# Ribosome-binding factor A and a helical minibinder

A phenylalanine on a helix stands out as the aromatic residue on one face of ribosome-binding factor A from Hyphomicrobiales, a protein that assists maturation of the small ribosomal subunit. That protein was the target for an arginine-rich, 65-residue minibinder built from two helices and a connecting loop. All structures and binding effects described here came from computed models of the complex and its interface, not from measurements.

Target sequence: MSRQHHNGGEPSQRMLRVAELVRQVMSELLARGDINDPILTSHVISVPQVRMSPDLKLATIYVMPLGGKDVKEVVQALESHKKYLRGEISQKINMKFAPEIRFRADEAFQQGARIDEILNSDKVKRDTAQPDDEADPSA

Starting binder: SRRRRLIAALRRFFRRFRRDQRRVVRRLLRRYGEPGSRRFRRAYYRFRERYYRQYRRLMRLLDRQ

The predicted pose of the binder on its target:
Amino acid sequence: MSRQHHNGGEPSQRMLRVAELVRQVMSELLARGDINDPILTSHVISVPQVRMSPDLKLATIYVMPLGGKDVKEVVQALESHKKYLRGEISQKINMKFAPEIRFRADEAFQQGARIDEILNSDKVKRDTAQPDDEADPSA
Amino acid sequence: SRRRRLIAALRRFFRRFRRDQRRVVRRLLRRYGEPGSRRFRRAYYRFRERYYRQYRRLMRLLDRQ
């Protein structure tokens, strides 16, 4: 409730290192395609970012399927395999306690890839034309 | 302001990313035939790592604002 936006604005270096390790392991698992799930094998899924909680007990793994289609189904499929995926991540990052994991769509990446939300927030301040921004197809 | 400049940079990043991803995906589909293939995934992974590094950098800077 009390806003997290003033979390100092700077994750610790440990948080950043662990987040990048989790991201790399998860990306490798998805790139190999070894998970026996028809939704996961029928999509090309990437991991734009991972965010750790400050206590390093929770890893939020943000995912984006190629094309942005079936995002809800992909997240649900990843969640259904979370015990297996957590075990794989734990082995590779060699931490005393494996973080809990959860999967979410990367909404910032998804919205940014469509650009409409960002353009709408700035349209009043744009007195000088920014043709590339105006050419956004969803304008 | 610094926040406004970062949003403009992110806007430019996504414009470039959309354009380049479309080109890469079309080329990979012609070459490998299906997005689930191991070779398609590897080539797409290499393409995305470059852009995702910059995306993460921009998002960390925005989080400070």
């Amino acid at each position: 409730m009390s806003r997290q936006h003033h979390n100092g604005g700077e994750p610790s270096q440990r948080m950043l290192r662990v987040a990048e390790l989790v991201r790399q392991v998860m990306s490798e698992l998805l790139a190999r395609g070894d998970i026996n799930d028809p939704i996961l094998t029928s999509h090309v899924i990437s991991v734009p970012q991972v965010r750790m909680s400050p206590d390093l007990k929770l890893a939020t793994i943000y995912v984006m399927p190629l094309g942005g289609k079936d995002v809800k189904e992909v997240v649900q499929a990843l969640e259904s395999h979370k015990k297996y995926l957590r075990g794989e991540i734990s082995q590779k990052i060699n931490m005393k306690f494996a973080p809990e994991i959860r999967f979410r769509a990367d909404e910032a990446f998804q919205q940014g890839a469509r650009i409409d939300e960002i353009l709408n927030s700035d349209k009043v301040k744009r007195d000088t034309a920014q043709p590339d921004d105006e050419a956004d197809p969803s304008a | 302001s610094r926040r406004r400049r970062l949003i403009a940079a992110l806007r430019r990043f996504f414009r470039r990313f959309r354009r380049d991803q479309r080109r890469v995906v079309r080329r990979l589909l012609r070459r490998y035939g299906e997005p689930g293939s191991r070779r398609f995934r590897r080539a797409y992974y290499r393409f995305r790592e470059r852009y995702y590094r910059q995306y993460r950098r921009l998002m960390r800077l925005l989080d400070r604002q």

Each mutant was made from, and compared with, the best design up to that point, called the incumbent. Replacements are always in the binder, and target residues are identified as such. The first incumbent was the starting design, which had no reliably modelled binding position.

## 1. Y55F

Y55F, in the second helix, was predicted to be damaging and was discarded. It removed the tyrosine hydroxyl, a potential hydrogen-bonding group, while keeping the ring. Neither design docked convincingly, so the loss could not be traced to a contact.

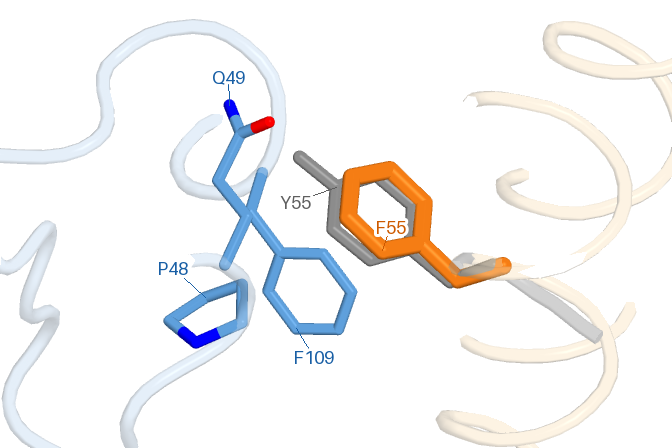
Y55F with target P48, Q49 and F109; in the close-ups the old side chain is gray, the new one orange and target residues blue. Here and below, any dashes link polar atoms that lie close in one sampled model; the text counts only contacts that most of the models share.

## 2. R56E

The charge reversal R56E was expected to reduce affinity and was not kept. A long, positive side chain on the second helix became a shorter, negative one. Electrostatics may have contributed, but both poses were too uncertain to identify a partner.

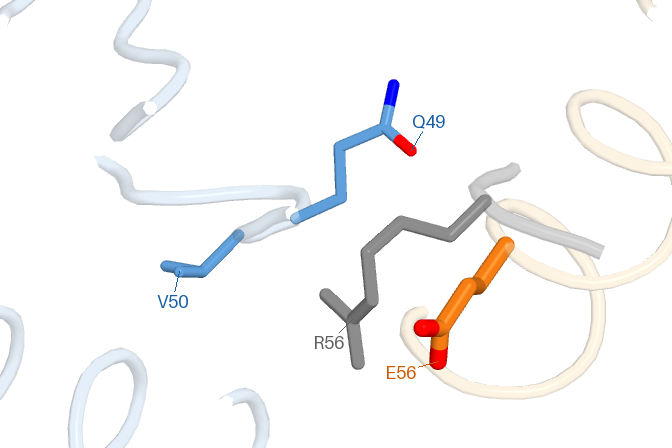
R56E with target Q49 and V50.

## 3. F14H

F14H, in the first helix, was predicted to be damaging, leaving the incumbent in place. Histidine offered a smaller and more polar ring than phenylalanine. With the binder's placement unresolved before and after, contacts gave no explanation.

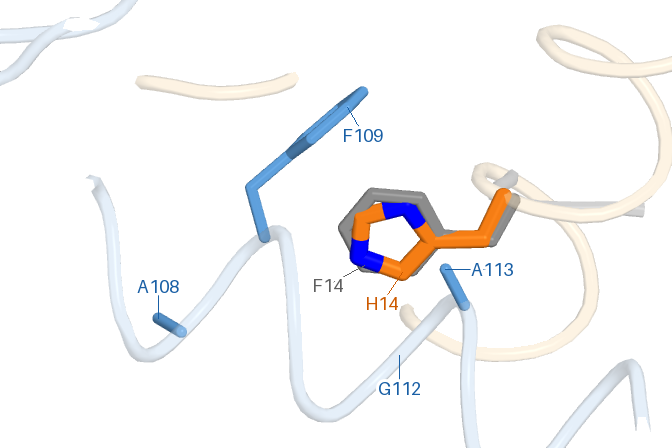
F14H with target A108, F109, G112 and A113.

## 4. F14M

Affinity was expected to fall with F14M, which was also rejected. Methionine preserved hydrophobicity but exchanged a rigid ring for a flexible chain. Together with F14H, this suggested that neither a ring nor nonpolar character alone sufficed, although there was still no dependable pose.

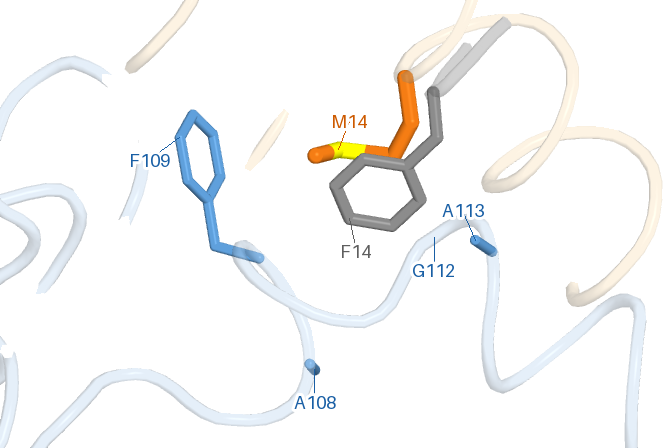
F14M with target A108, F109, G112 and A113.

## 5. R38L

R38L was predicted to be tolerated, performing about as well as the incumbent without displacing it. It substituted a branched hydrocarbon for a positive charge early in the second helix. Since neither design had a settled position, this said little about what a docked binder needed there.

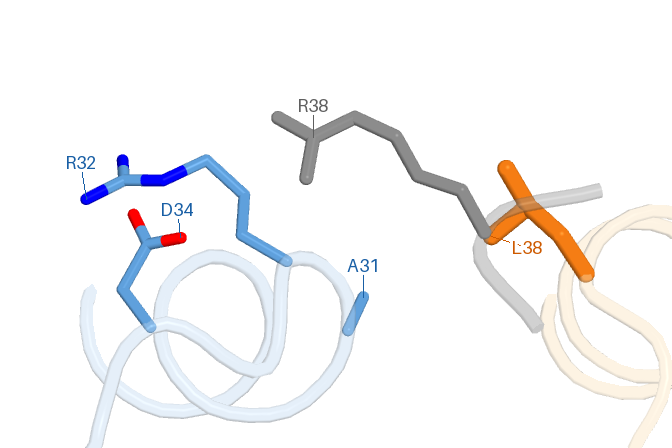
R38L with target A31, R32 and D34.

## 6. R11K and R41I

Together, R11K and R41I were expected to reduce affinity, and both were dropped. The first kept a positive charge on the first helix, while the second placed a β-branched, nonpolar residue on the second. The docking stayed uncertain, and their effects could not be separated.

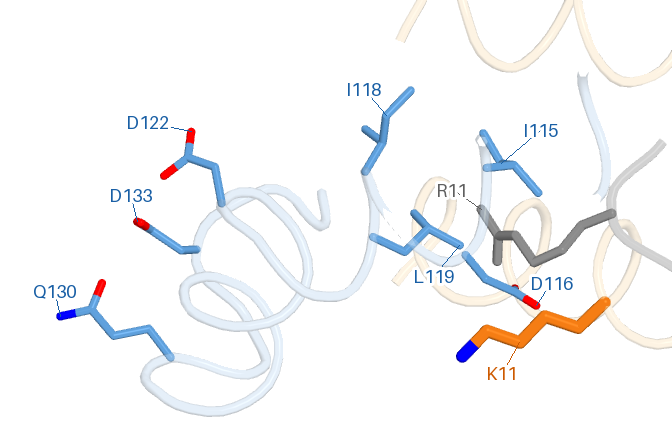
R11K with target I115, D116, I118, L119 and D122.

## 7. R41K and Y52F

R41K with Y52F was expected to enhance affinity greatly, and this mutant became the incumbent. The binder now adopted a well-defined pose. On its second helix, K41 lay against target V44, and F52 nestled among target S46, V47, P48 and F109.

That largely nonpolar patch plausibly suited a ring without a hydroxyl, which is costly to bury unless it finds a partner. Lysine, meanwhile, could pack through its methylene groups while retaining a charge. The gain belonged to the pair, as neither replacement was tested alone.

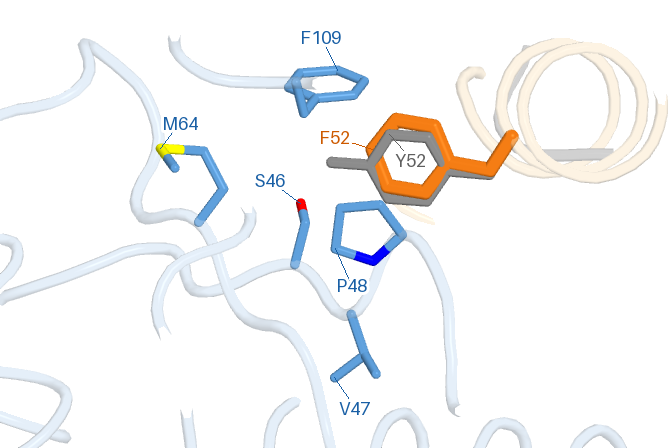
Y52F with target S46, V47, P48, M64 and F109.

## 8. R60M

R60M was predicted to be damaging and was set aside. Near the end of the second helix, both arginine and methionine rested on target L16. The contacts therefore did not explain the decline, and giving a leucine a more hydrophobic neighbour brought no predicted benefit.

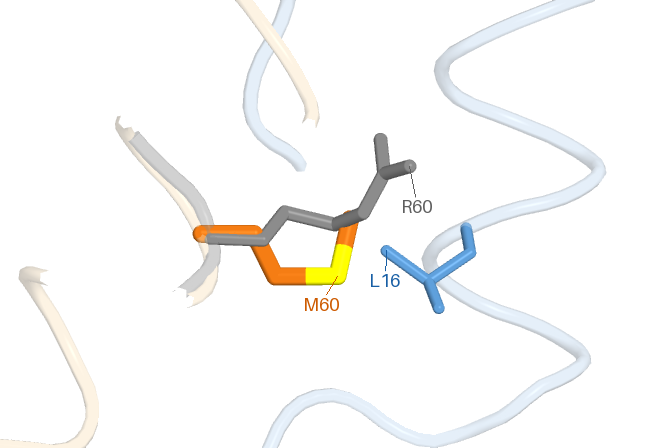
R60M with target L16.

## 9. F52M

A large reduction in affinity was expected from F52M, so phenylalanine stayed. F52 had fitted against target S46, V47, P48 and F109, whereas the methionine mutant had no reliable pose at all. A flat, rigid ring probably complemented the target's proline and phenylalanine in a way that a flexible thioether could not.

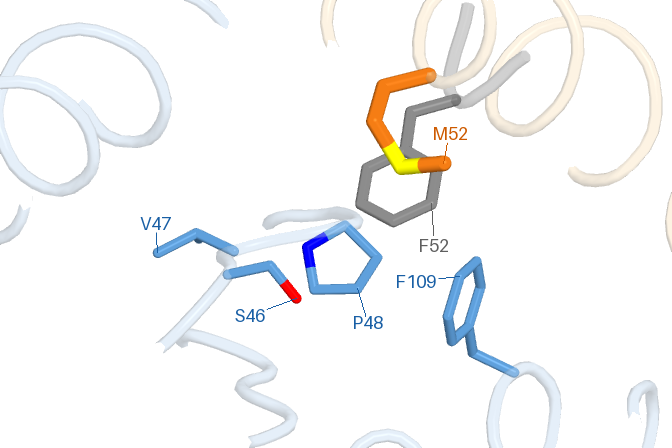
F52M with target S46, V47, P48 and F109.

## 10. R2E and Y45A

The combination of R2E and Y45A was predicted to be damaging and was not adopted. Position 2, at the start of the first helix, made no persistent target contact in either form. Y45, on the second helix, had packed against target A31 and I45 and hydrogen-bonded to the backbone of the latter, but alanine only grazed A31.

Elsewhere, binder R11 gained packing with target I115 and binder K41 with target A31, while binder R18 stopped packing against target D116. Truncating the tyrosine seemed the likelier cause, though R2E could not be excluded.

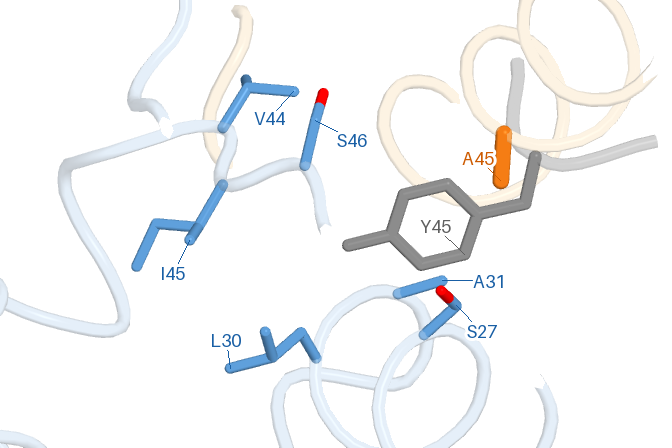
Y45A with target S27, L30, A31, V44, I45 and S46.

## 11. F17W and R18N

F17W and R18N, neighbours in the first helix, were jointly expected to reduce affinity, and the incumbent stood. The larger W17 packed against target F109, as F17 had. R18 had lain against target D116 and formed a salt bridge with it, whereas the short, neutral N18 packed against target A113. Losing that ion pair may have mattered, but so might the added bulk of tryptophan.

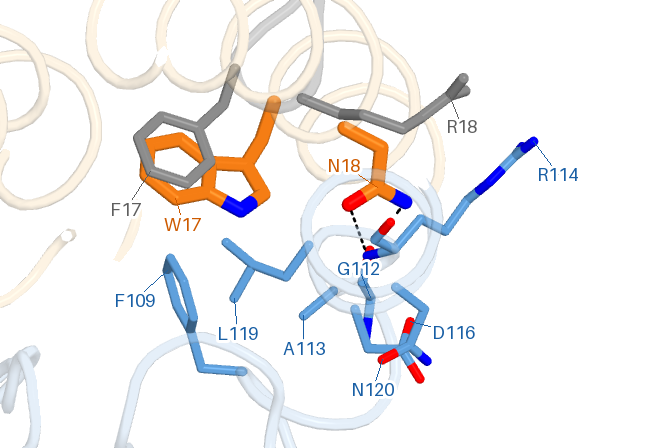
R18N and F17W with target F109, G112, A113 and D116.

## 12. R18K and R60S

Pairing R18K with R60S was predicted to be damaging, and neither was retained. Despite its positive charge, K18 lost the salt bridge and packing with target D116 and merely brushed target G112 and A113. S60 had no lasting target contact, giving up the arginine's packing on target L16. Binder Y45 gained contact with target S27, but shortening both arginines apparently cost more.

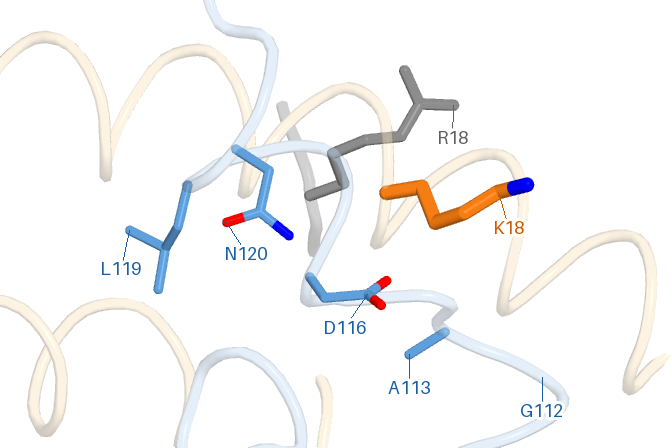
R18K with target G112, A113 and D116.

## 13. R56F and D63G

R56F with D63G was expected to reduce affinity sharply and was rejected. No trustworthy pose remained. In the incumbent, R56 formed a salt bridge with target E20, hydrogen-bonded to the backbone of target P48, and packed against target R23, P48 and Q49, despite sharing the charge of R23. D63, further along the second helix, paired with target R51.

Neither new residue could form a salt bridge, and glycine also tends to loosen helices. Either replacement, or both, could have undone the docking.

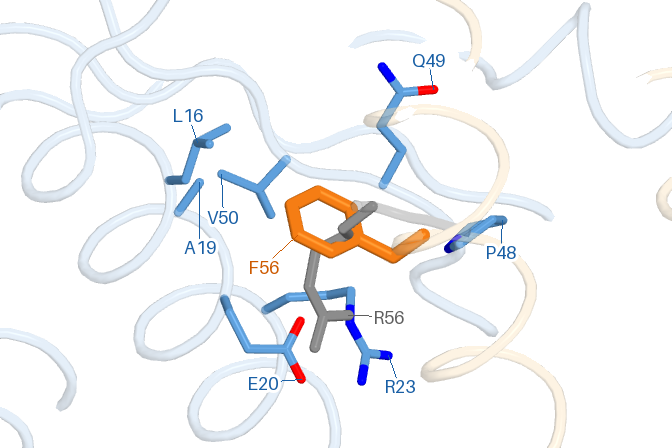
R56F with target E20, R23, P48 and Q49.

## 14. R38K and Y44F

R38K and Y44F together were predicted to be severely damaging and were discarded. On the second helix, R38 had only skimmed target A31 and R32, while Y44 had packed against target V44 and L66. The mutant no longer docked reliably. Those contacts did not explain so large an effect from two conservative replacements.

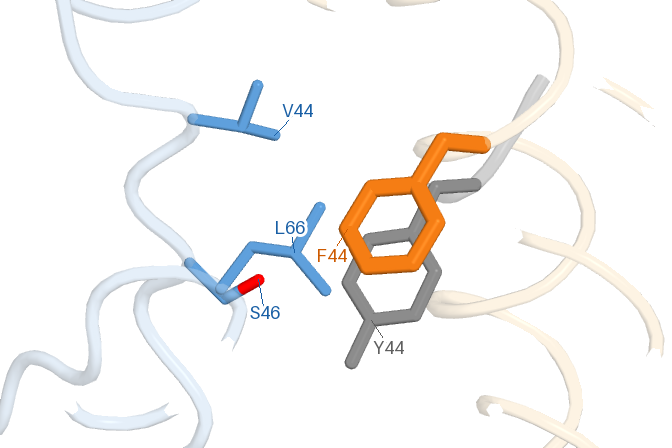
Y44F with target V44, S46 and L66.

## 15. F14Y and E49K

A steep loss of affinity was expected for F14Y with E49K, and the incumbent was unchanged. F14 had packed against target F109 and G112, while E49, on the second helix, had no consistent target contact. The mutant's pose was unresolved. A hydroxyl may have fitted poorly at the nonpolar contact, or the charge reversal may have burdened an already very positive binder.

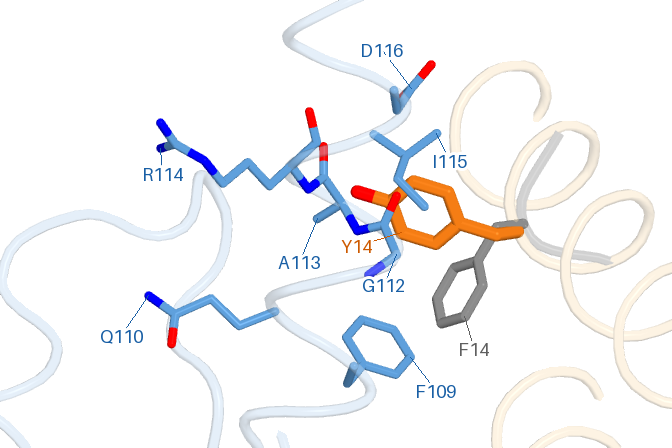
F14Y with target F109, G112 and A113.

## 16. P35A and R56K

The mutant carrying P35A and R56K was predicted to be highly damaging to binding and was not taken further. In the loop, proline and alanine alike made only glancing contact with target V44. K56 kept the salt bridge to target E20 and stayed near target R23, but lost the arginine's packing and its hydrogen bond to the target P48 backbone.

The pose shifted: binder K41 and R48 gained hydrogen bonds to the backbone of target T41 and I45, respectively, and binder R18 lost its packing on target D116. Charge alone seemed insufficient at position 56, although removing the proline might also have relaxed the loop.

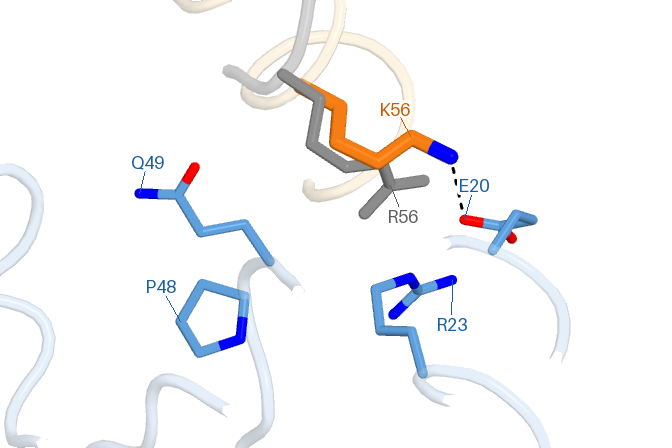
R56K with target E20, R23, P48 and Q49.

## 17. Y44H

Y44H was predicted to be advantageous and joined R41K and Y52F in the new incumbent. Tyrosine had packed against target V44 and L66, whereas the smaller histidine kept only V44, and the pose shifted.

Binder F14 gained packing with target A113, and binder Y45 with target S27, while binder K41 hydrogen-bonded to the target T41 backbone. In exchange, binder R18 lost its packing and salt bridge with target D116, and binder Y45 its hydrogen bond to target I45. The smaller ring may have let the helices settle into a better overall fit, in which those interactions were dispensable.

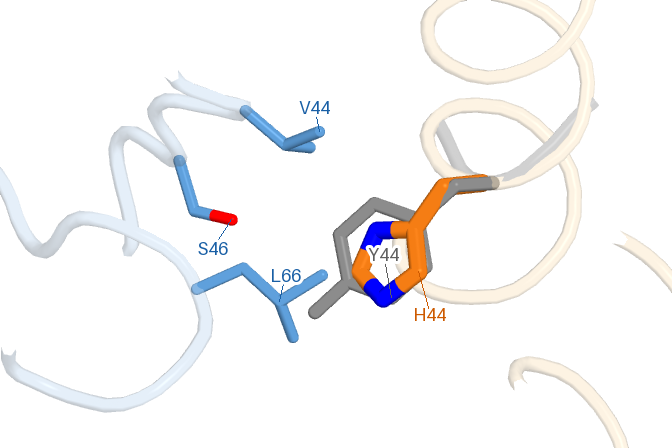
Y44H with target V44, S46 and L66.

## 18. F14Q

F14Q was expected to reduce affinity and was dropped. Glutamine traded the ring's packing against target F109, G112 and A113 for a hydrogen bond to the target A108 backbone. Binder R22 gained packing with target I118 but approached the like-charged target R114, and binder R56 lost its packing and hydrogen bond with target P48. In line with the other replacements at position 14, this surface seemed to prefer a broad, nonpolar ring.

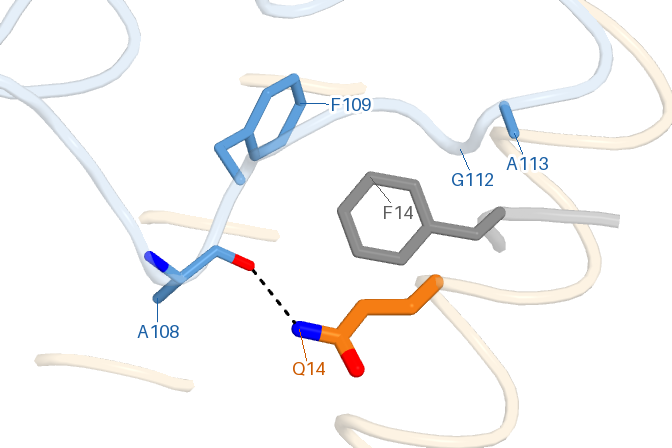
F14Q with target A108, F109, G112 and A113.

## 19. P35T and D63E

P35T combined with D63E was predicted to be damaging, so the incumbent remained. T35 lightly touched target L66 as well as V44, and the longer E63 preserved the salt bridge to target R51. However, binder F14 lost contact with target A113, and binder R56 its hydrogen bond to target P48. Either replacement might have disturbed the fit at a distance.

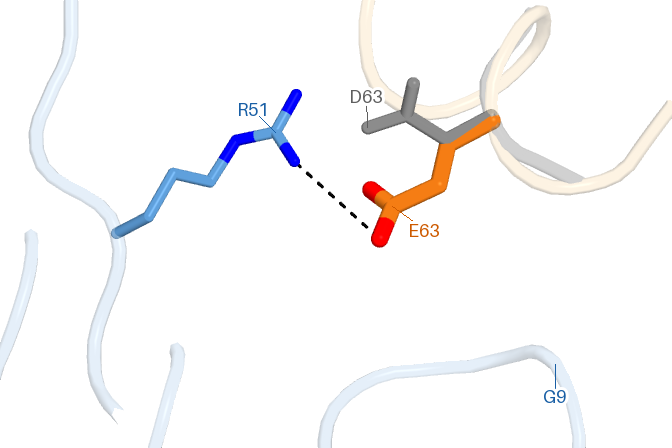
D63E with target G9 and R51.

## The best design

Mutant 17, carrying R41K, Y44H and Y52F, was the best overall. It had a confidently modelled interface and was expected to bind far better than the starting design.

Final binder: SRRRRLIAALRRFFRRFRRDQRRVVRRLLRRYGEPGSRRFKRAHYRFRERYFRQYRRLMRLLDRQ

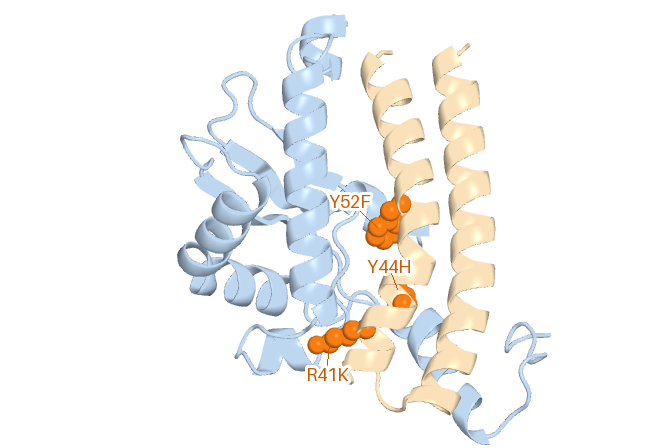
The final complex, with the target pale blue, the binder pale orange and the side chains that differ from the start as orange spheres.

## What the target wants

The predictions favored aromatic packing around target F109, supplied by binder F14, F17, F52 and Y55. Phenylalanine was preferred at 52, against target S46 to P48, and at 14, against target G112 and A113. Tyrosine suited position 55, which in the final model hydrogen-bonded to target D106 and the F109 backbone.

Around target V44, the favored arrangement had a compact histidine at binder position 44, with the untested V25 and F40 covering target L66. Binder K41 packed against target A31 and reached the backbone of target L40 and T41, while binder Y45 lay on target S27 and A31. Binder R48, also untested, hydrogen-bonded to target S46 and the I45 backbone.

Among the charged positions, the models favored arginine at 56, combining packing, a backbone hydrogen bond and a salt bridge to target E20. Binder R38, E49 and D63 paired with target D34, R23 and R51, respectively. Arginine also remained preferred at 60, against target L16, and at 18, beside target G112 and A113.

The predictions argued against flexible or polar substitutes for F14, methionine at 52 or 60, phenylalanine at 55 and a negative charge at 56. With less certainty, because the replacements came in pairs, they also discouraged truncating Y45, removing the loop proline, or treating lysine as equivalent to arginine at 18 and 56.